Redesigning a minibinder for Vibrio DOPA 4,5-dioxygenase

The target is DOPA 4,5-dioxygenase from Vibrio: MTLPSKGFEHYHAHVYFDQSTLEKATQLRQRIADKFDLVLGRVHNKPVGPHPCWSYQVLFTQEVFEELIAWLDSHRDGLTVLLHPEAGEFLIDHTQRAGWLGEPVALNLGTKD

The starting minibinder: GLEFDEAFVDDPGAFYDLYHNIQYVIGMYPGYGLAPSFDRRFMRRVARLARRSRELRRILRRFVEALSERDPRRARRYMMRLRALVERLSR

Backbone model:
């Protein structure tokens, strides 16, 4: 577990999966909806944006930061979760400020290093 | 690429999916010069006005298409049109 940088107002959790884990990820999405009053993105059965596999997002705030992250880590059932703030610095938000539940994956950020 | 889901006017999940995908392209390609201009507050205004403006939805769709095709000059032109229309509709 690597936590995202604290002290921001808005955060995203991205639950990663593929065709073989779609049912697991979809069940988790419903459990999140049942337990938390949060905005959930659509289920994407394809890579979108920086995400290298299938995913959906969960929008949360600093007020539920510790509870949501701990709950996700306990219930993700082997799925990888990217955590990051929306702090206006896209690349930094997805790198230095990002955290991971499970094994990190390489994001499609298009950077030159 | 970027898909344009018209549910963004009614569904908060679709709204943030679209907004974040736009931010991804803008942030990945700094030559666009659009990041300060396209923030959450602006996108919320766009969504409110798009409920009643077919023209606004069409311009936004073309902006998204330009981003998906990685065409920064066309994306900038449609961004300018988008901002102008938002100002006109907001009076």
């Amino acid at each position: 577990m690597t936590l995202p940088s604290k002290g921001f107002e808005h955060y995203h959790a991205h639950v990663y999966f593929d065709q073989s884990t779609l049912e697991k990820a979809t069940q988790l999405r419903q459990r999140i909806a049942d337990k938390f009053d949060l905005v959930l993105g659509r289920v994407h059965n394809k890579p979108v944006g920086p995400h290298p596999c299938w995913s959906y997002q969960v929008l949360f705030t600093q007020e539920v930061f510790e509870e949501l992250i701990a709950w996700l880590d306990s219930h993700r059932d082997g799925l990888t979760v990217l955590l990051h703030p929306e702090a206006g610095e896209f690349l930094i938000d997805h790198t230095q400020r990002a955290g991971w539940l499970g094994e990190p994956v390489a994001l499609n950020l298009g950077t030159k290093d | 690429g970027l898909e344009f889901d018209e549910a963004f006017v009614d569904d908060p999940g679709a709204f943030y999916d679209l907004y974040h995908n736009i931010q991804y392209v803008i942030g990945m390609y700094p030559g666009y010069g659009l990041a300060p201009s396209f923030d959450r507050r602006f996108m919320r205004r766009v969504a409110r006005l798009a409920r009643r403006s077919r023209e606004l939805r069409r311009i936004l769709r073309r902006f998204v298409e330009a981003l998906s095709e990685r065409d920064p000059r066309r994306a900038r032109r449609y961004m300018m049109r988008l901002r102008a229309l938002v100002e006109r509709l907001s009076r």

Every structure here, and every gain, loss or tie, is computed rather than measured.

Variant 1. Suppose the starting binder, our first template, takes three replacements: aspartate 17 to glutamate, tyrosine 19 to glutamine and tyrosine 24 to phenylalanine. Is that an upgrade for binding? Prediction: no, a large downgrade. In the template's second helix, Asp17 hydrogen-bonds to the target's His44 and Gln57, Tyr19 to its Glu86, and Tyr24 to its Asn108. The variant has no reliable bound structure, and no single replacement can be blamed.

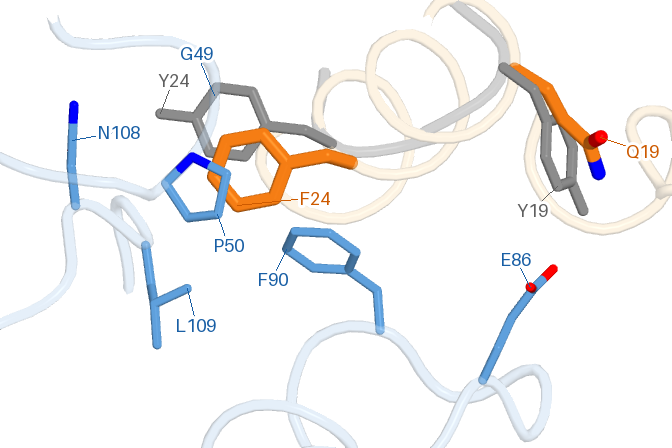
Tyrosine 24 to phenylalanine and tyrosine 19 to glutamine, overlaid on the template's pose near Glu86, Phe90 and Asn108, with old side chains gray, new ones orange and target residues blue. Only one of the repeated predictions is pictured each time, with dashes for its possible hydrogen bonds; a bond that most other predictions lack is treated as absent in the text.

Variant 2. If the binder goes from tyrosine 24 to arginine, does binding suffer? Prediction: yes, severely. Tyr24 lies against the target's Gly49, Pro50 and Phe90. Arginine's placement is uncertain, but a flexible, charged chain is probably a poor substitute for a ring on this largely nonpolar patch.

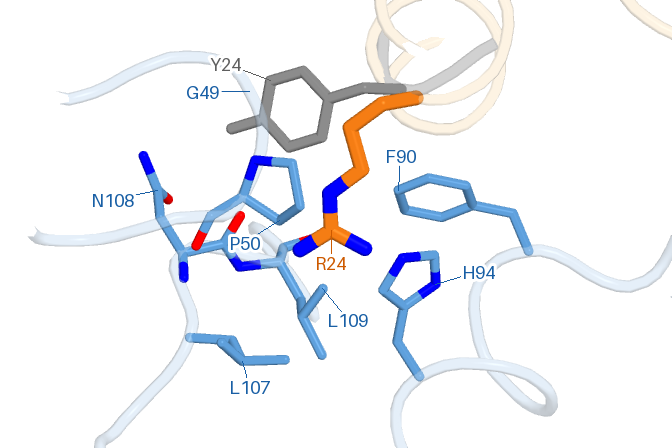
Tyrosine 24 to arginine, overlaid on the template's pose near target Gly49, Pro50 and Phe90.

Variant 3. Is binding lost on changing the binder's aspartate 11 to glycine, tyrosine 16 to leucine and aspartate 17 to serine? Prediction: yes, it declines sharply. In the template, Asp11 forms a salt bridge with target Arg42, Asp17 hydrogen-bonds to that arginine's backbone, and Tyr16 rests on target Leu59. No convincing complex emerges, possibly because the acids around Arg42 are missed.

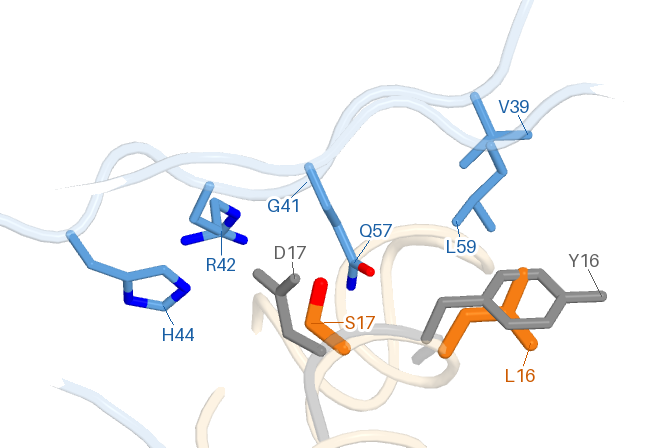
Aspartate 17 to serine and tyrosine 16 to leucine, superimposed on the template's pose near target Arg42, Gln57 and Leu59.

Variant 4. Suppose the binder's only replacement is aspartate 17 to glutamate. Does that upgrade binding? Prediction: no, it is a downgrade. Asp17 fits against target Gly41 while hydrogen-bonding to His44, Gln57 and the Arg42 backbone. The new contacts are uncertain, but glutamate keeps the charge, so its extra length likely upsets this network.

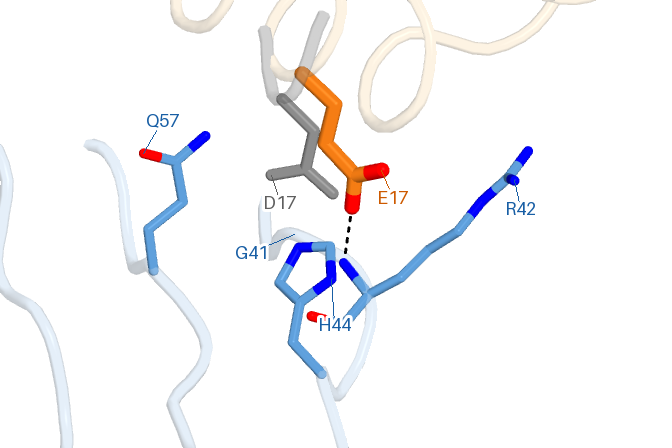
Aspartate 17 to glutamate beside target Gly41, Arg42, His44 and Gln57.

Variant 5. Would binding suffer from arginine 40 to alanine, in the binder's third helix? Prediction: yes, it would. Arg40 leans on and hydrogen-bonds to target His10, and pairs its charge with Glu86. The variant cannot be placed reliably, though alanine's lack of reach and charge is a plausible cause of the drop.

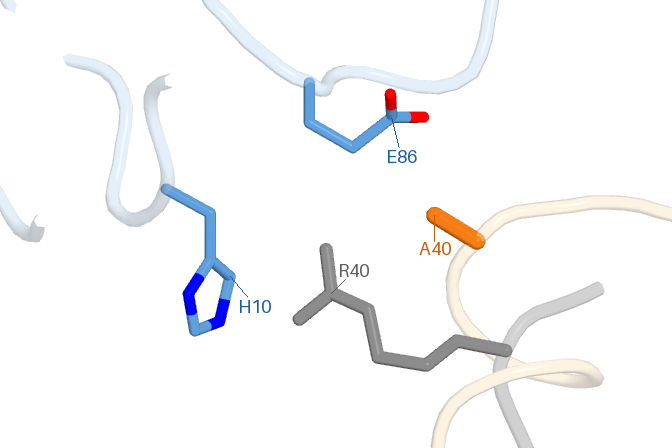
Arginine 40 to alanine beside target His10 and Glu86.

Variant 6. Is binding lost with alanine 7 to valine, in the binder's first helix? Prediction: yes, it falls steeply. Ala7 only grazes target Arg42, and the valine version yields no dependable complex. The contacts do not explain so large an effect.

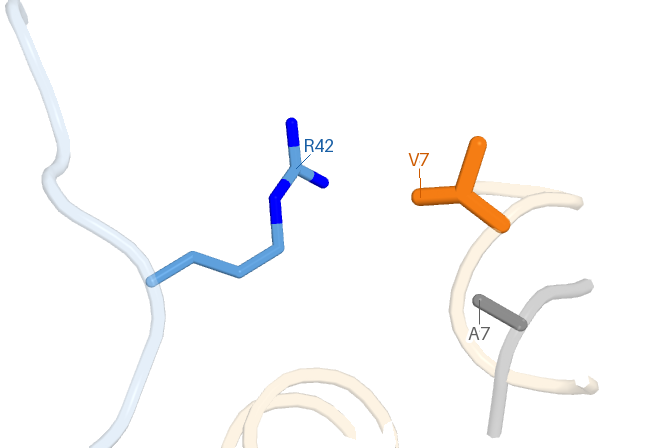
Alanine 7 to valine near target Arg42.

Variant 7. Suppose the binder's second helix changes histidine 20 to tyrosine. Is that an upgrade for binding? Prediction: yes, a large one. His20 hydrogen-bonds to the target's His12, Gln57 and Glu86. Tyr20 instead nestles among target His12, His14, Pro50, His51, Phe90 and His94, hydrogen-bonding to His51 and His94. The longer, hydroxyl-tipped aromatic seems to fill this histidine-rich pocket while satisfying its polar groups. Nearby, binder Ala14 gains contact with target Arg42, binder Gln23 with Phe90, and the binder's Tyr16 backbone with Gln57. This becomes the template.

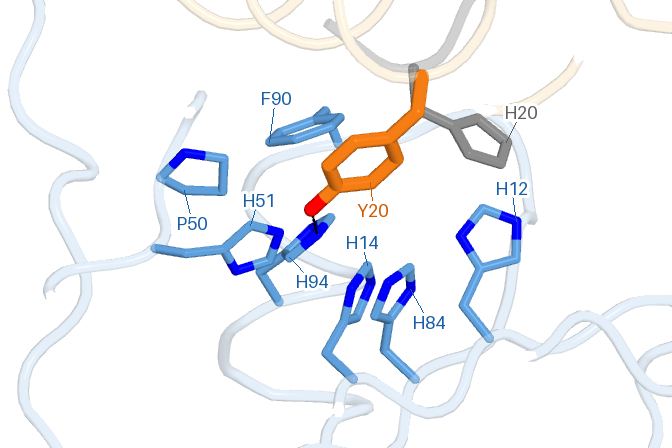
Histidine 20 to tyrosine among target His12, His14, His51, Phe90 and His94.

Variant 8. If the binder trades tyrosine 24 for tryptophan, does binding suffer? Prediction: yes, it weakens. Tryptophan still covers target Gly49, Pro50 and Phe90, and binder Met28 picks up target Gly110. However, the hydrogen bond to the target's Asn108 backbone disappears, suggesting that tyrosine's hydroxyl matters alongside its ring.

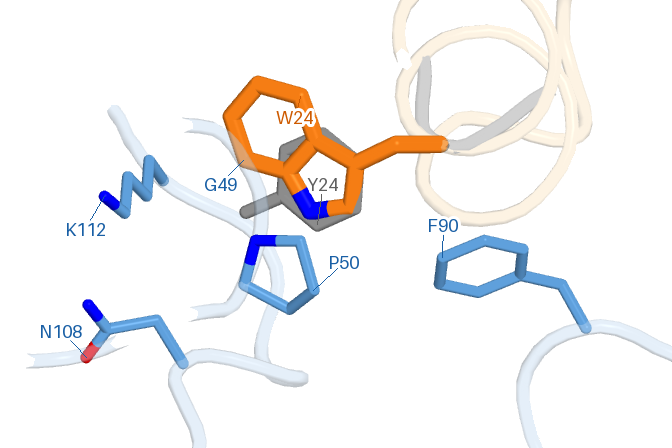
Tyrosine 24 to tryptophan beside target Gly49, Pro50, Phe90 and Asn108.

Variant 9. Is binding lost when the binder combines tyrosine 19 to glutamine, tyrosine 20 to glutamate and glutamate 55 to arginine? Prediction: yes, it declines. Gln19 keeps a hydrogen bond to target Glu86, and position 55 has no lasting contact either way. Glu20 bonds to target His14 but gives up the ring's packing, a likely contributor. Binder Phe8 gains contact with target Arg42, while binder Glu3 and Asp5 lose their salt bridges to Lys46 and Arg42.

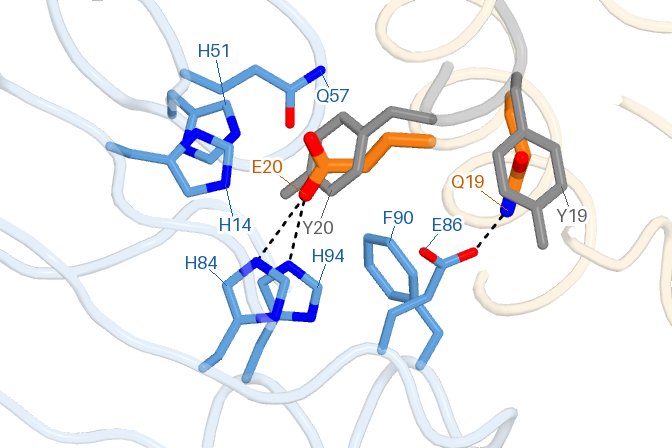
Tyrosine 20 to glutamate and tyrosine 19 to glutamine near target His14, His51 and Glu86.

Variant 10. Suppose the binder goes from tyrosine 24 to asparagine. Is binding upgraded? Prediction: no, heavily downgraded. No trustworthy bound arrangement appears. Asparagine is probably too short to cover the target's Gly49, Pro50 and Phe90 and reach the Asn108 backbone as tyrosine does.

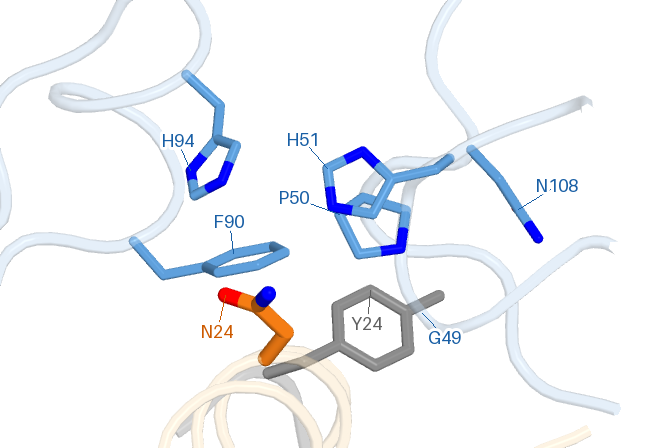
Tyrosine 24 to asparagine near target Pro50, Phe90 and Asn108.

Variant 11. Would binding suffer from changing the binder's aspartate 5 to proline, glutamine 23 to valine and tyrosine 29 to glutamate? Prediction: yes, greatly. In the template these residues meet target Arg42, Phe90 and Thr111, respectively. Proline removes a loop's salt bridge and valine tends to sit poorly in helices, but with the complex unresolved, the cause stays open.

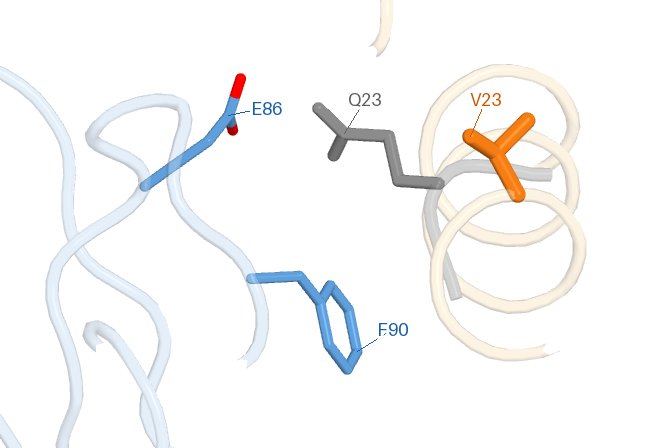
Glutamine 23 to valine, overlaid on the template's pose near target Glu86 and Phe90.

Variant 12. Is binding lost when the binder combines phenylalanine 8 to aspartate, tyrosine 16 to alanine and serine 37 to glutamate? Prediction: no, it improves. Phe8 has no consistent partner, whereas Asp8 forms a salt bridge with target Arg42. Ala16 loses tyrosine's contact with target Val39 but retains Leu59 and the backbone hydrogen bond to Gln57. Loop position 37 has no stable contact before or after. Binder Arg40 adds a hydrogen bond to the target's Glu86 backbone, while binder Glu3 and Asp5 lose their salt bridges. No replacement can be credited alone, and all three enter the template.

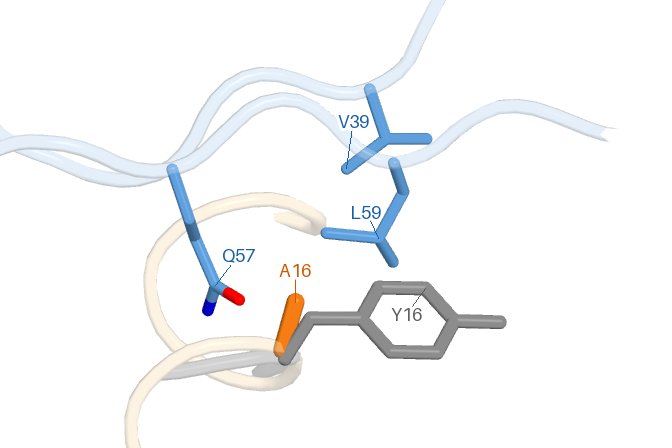
Tyrosine 16 to alanine beside target Val39, Gln57 and Leu59.

Variant 13. Suppose the binder changes aspartate 8 to asparagine. Is that an upgrade for binding? Prediction: no, more of a wash. The salt bridge with target Arg42 gives way to a hydrogen bond and packing against the same residue, so the charge here appears dispensable. The template keeps Asp8.

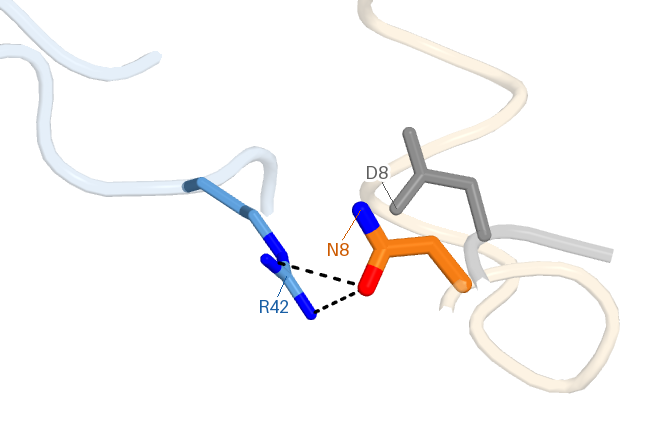
Aspartate 8 to asparagine beside target Arg42.

Variant 14. If the binder changes proline 12 to asparagine, glutamine 23 to arginine and methionine 28 to phenylalanine, does binding suffer? Prediction: yes, badly. Along the second helix, Pro12 brushes target Val39, Gln23 rests on Phe90, and Met28 on Leu109. The bulkier side chains may crowd the interface, but there is no credible bound structure to confirm it.

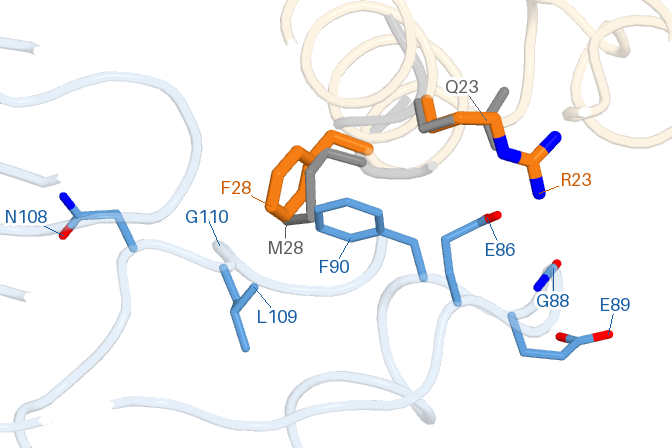
Methionine 28 to phenylalanine and glutamine 23 to arginine, superimposed on the template's pose near target Phe90 and Leu109.

Variant 15. Is binding lost with the binder replacements aspartate 17 to glutamate, tyrosine 20 to glutamate and arginine 40 to tyrosine? Prediction: yes, it drops sharply. The new geometry is uncertain. Glu17 is already unfavorable alone, and losing both the pocket-filling ring and the salt bridge to target Glu86 plausibly compounds the damage.

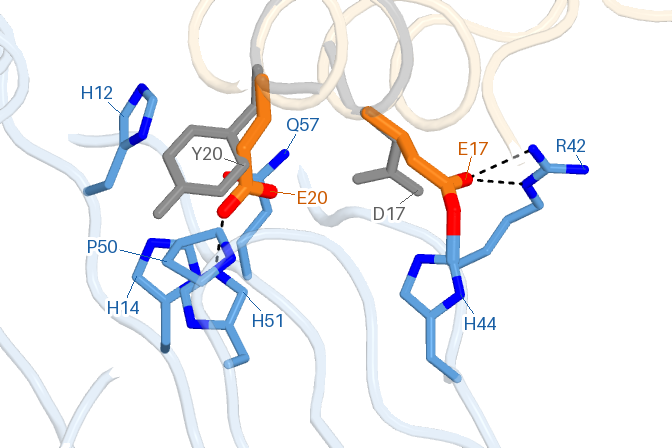
Tyrosine 20 to glutamate and aspartate 17 to glutamate near target His12, His14, His44 and Gln57.

Variant 16. Suppose the binder combines aspartate 17 to glutamate, tyrosine 20 to glutamate and tyrosine 24 to phenylalanine. Does that upgrade binding? Prediction: no, it is a major downgrade. Phenylalanine lacks a hydroxyl to offer the target's Asn108 backbone, and the glutamates alter side chains that bond to its His44, Gln57, His51 and His94. The variant finds no well-defined position, and these effects cannot be separated.

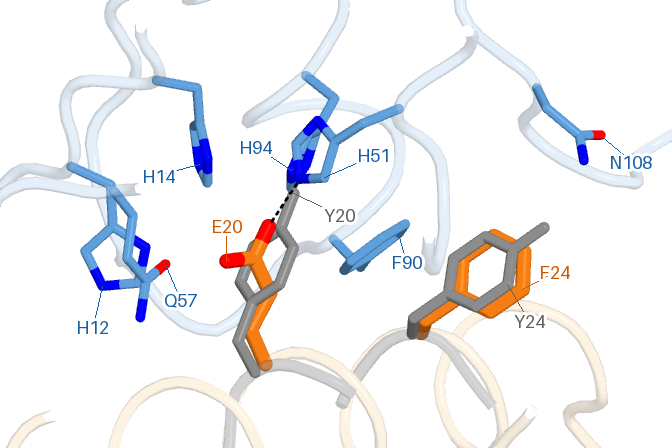
Tyrosine 20 to glutamate and tyrosine 24 to phenylalanine near target His51, Phe90, His94 and Asn108.

Variant 17. Would binding suffer from changing the binder's aspartate 8 to phenylalanine, tyrosine 20 to glutamate and arginine 40 to tyrosine? Prediction: yes, severely. Phe8 lets go of target Arg42, although binder Asp5 regains its bridge there. Glu20 hydrogen-bonds to target His51 and Gln57 without the ring's packing, and Tyr40 merely skims target His10 and Leu59, forfeiting Glu86. Binder Gln23 and Met28 also lose their contacts, suggesting a less snugly seated helix.

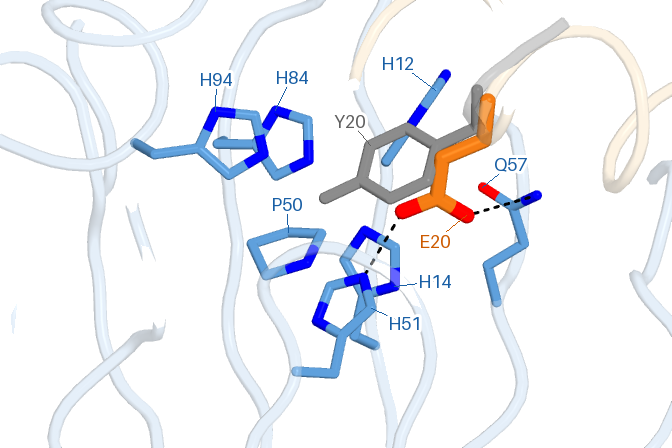
Tyrosine 20 to glutamate among target His12, His14, His51, Gln57 and His94.

Variant 18. Is binding lost on changing the binder's alanine 14 to aspartate, tyrosine 24 to glutamine and arginine 40 to asparagine? Prediction: yes, by a wide margin. Asp14 gains a salt bridge to target Arg42 as binder Asp11 loses its own, and binder Pro12 settles against target Val39. Gln24 retains target Gly49 and Phe90 but not Pro50 or Asn108. Asn40 hydrogen-bonds to target His10 and Glu86 without the charge pairing. Together, the losses apparently outweigh the new contacts.

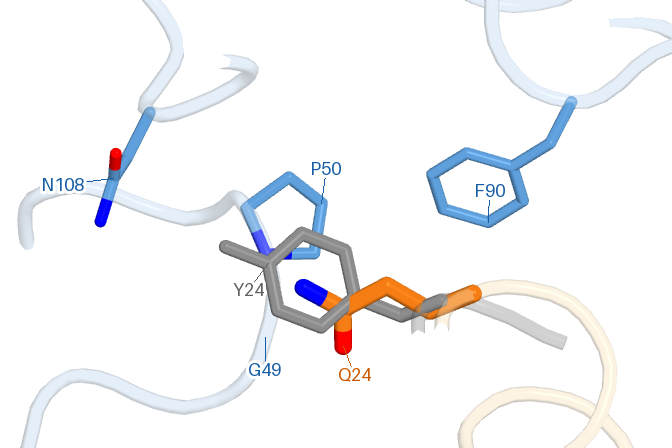
Tyrosine 24 to glutamine beside target Gly49, Pro50, Phe90 and Asn108.

The best design is variant 12, predicted to bind far better than the start. It carries histidine 20 to tyrosine, phenylalanine 8 to aspartate, tyrosine 16 to alanine and serine 37 to glutamate.

Its sequence: GLEFDEADVDDPGAFADLYYNIQYVIGMYPGYGLAPEFDRRFMRRVARLARRSRELRRILRRFVEALSERDPRRARRYMMRLRALVERLSR

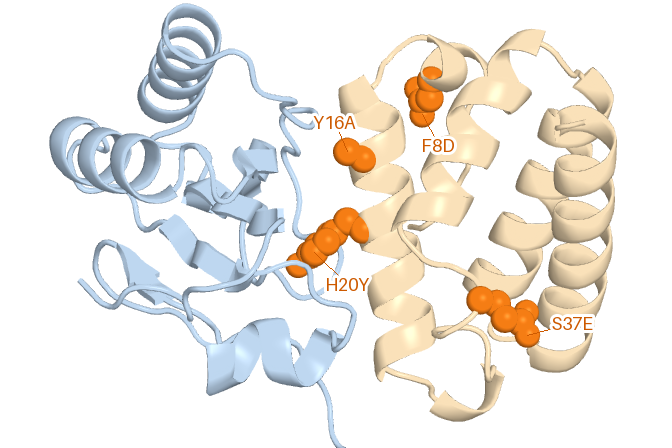
The final complex, with the target pale blue, the binder pale orange and side chains that differ from the start as orange spheres.

For this target, the predictions favor a binder helix presenting two tyrosines and a short acid. Tyr20 fills the target's histidine-rich pocket and is the only gain traced to a single replacement. Tyr24 covers target Gly49, Pro50 and Phe90 while bonding to the Asn108 backbone, and Asp17 fits the polar site at target His44 and Gln57. Around that core, they favor binder Arg40 against target His10 and Glu86, and polar partners for target Arg42: the best design uses Asp8 and Asp11, though asparagine serves about equally at 8. Position 16 can be small, at least alongside the accompanying replacements.

The predictions argue against lengthening the binder's Asp17, trimming Arg40 to alanine, placing valine at 7, or exchanging Tyr24 for arginine, asparagine or even tryptophan. Glutamate at 20 also looks worth avoiding, although it is only tested in combination.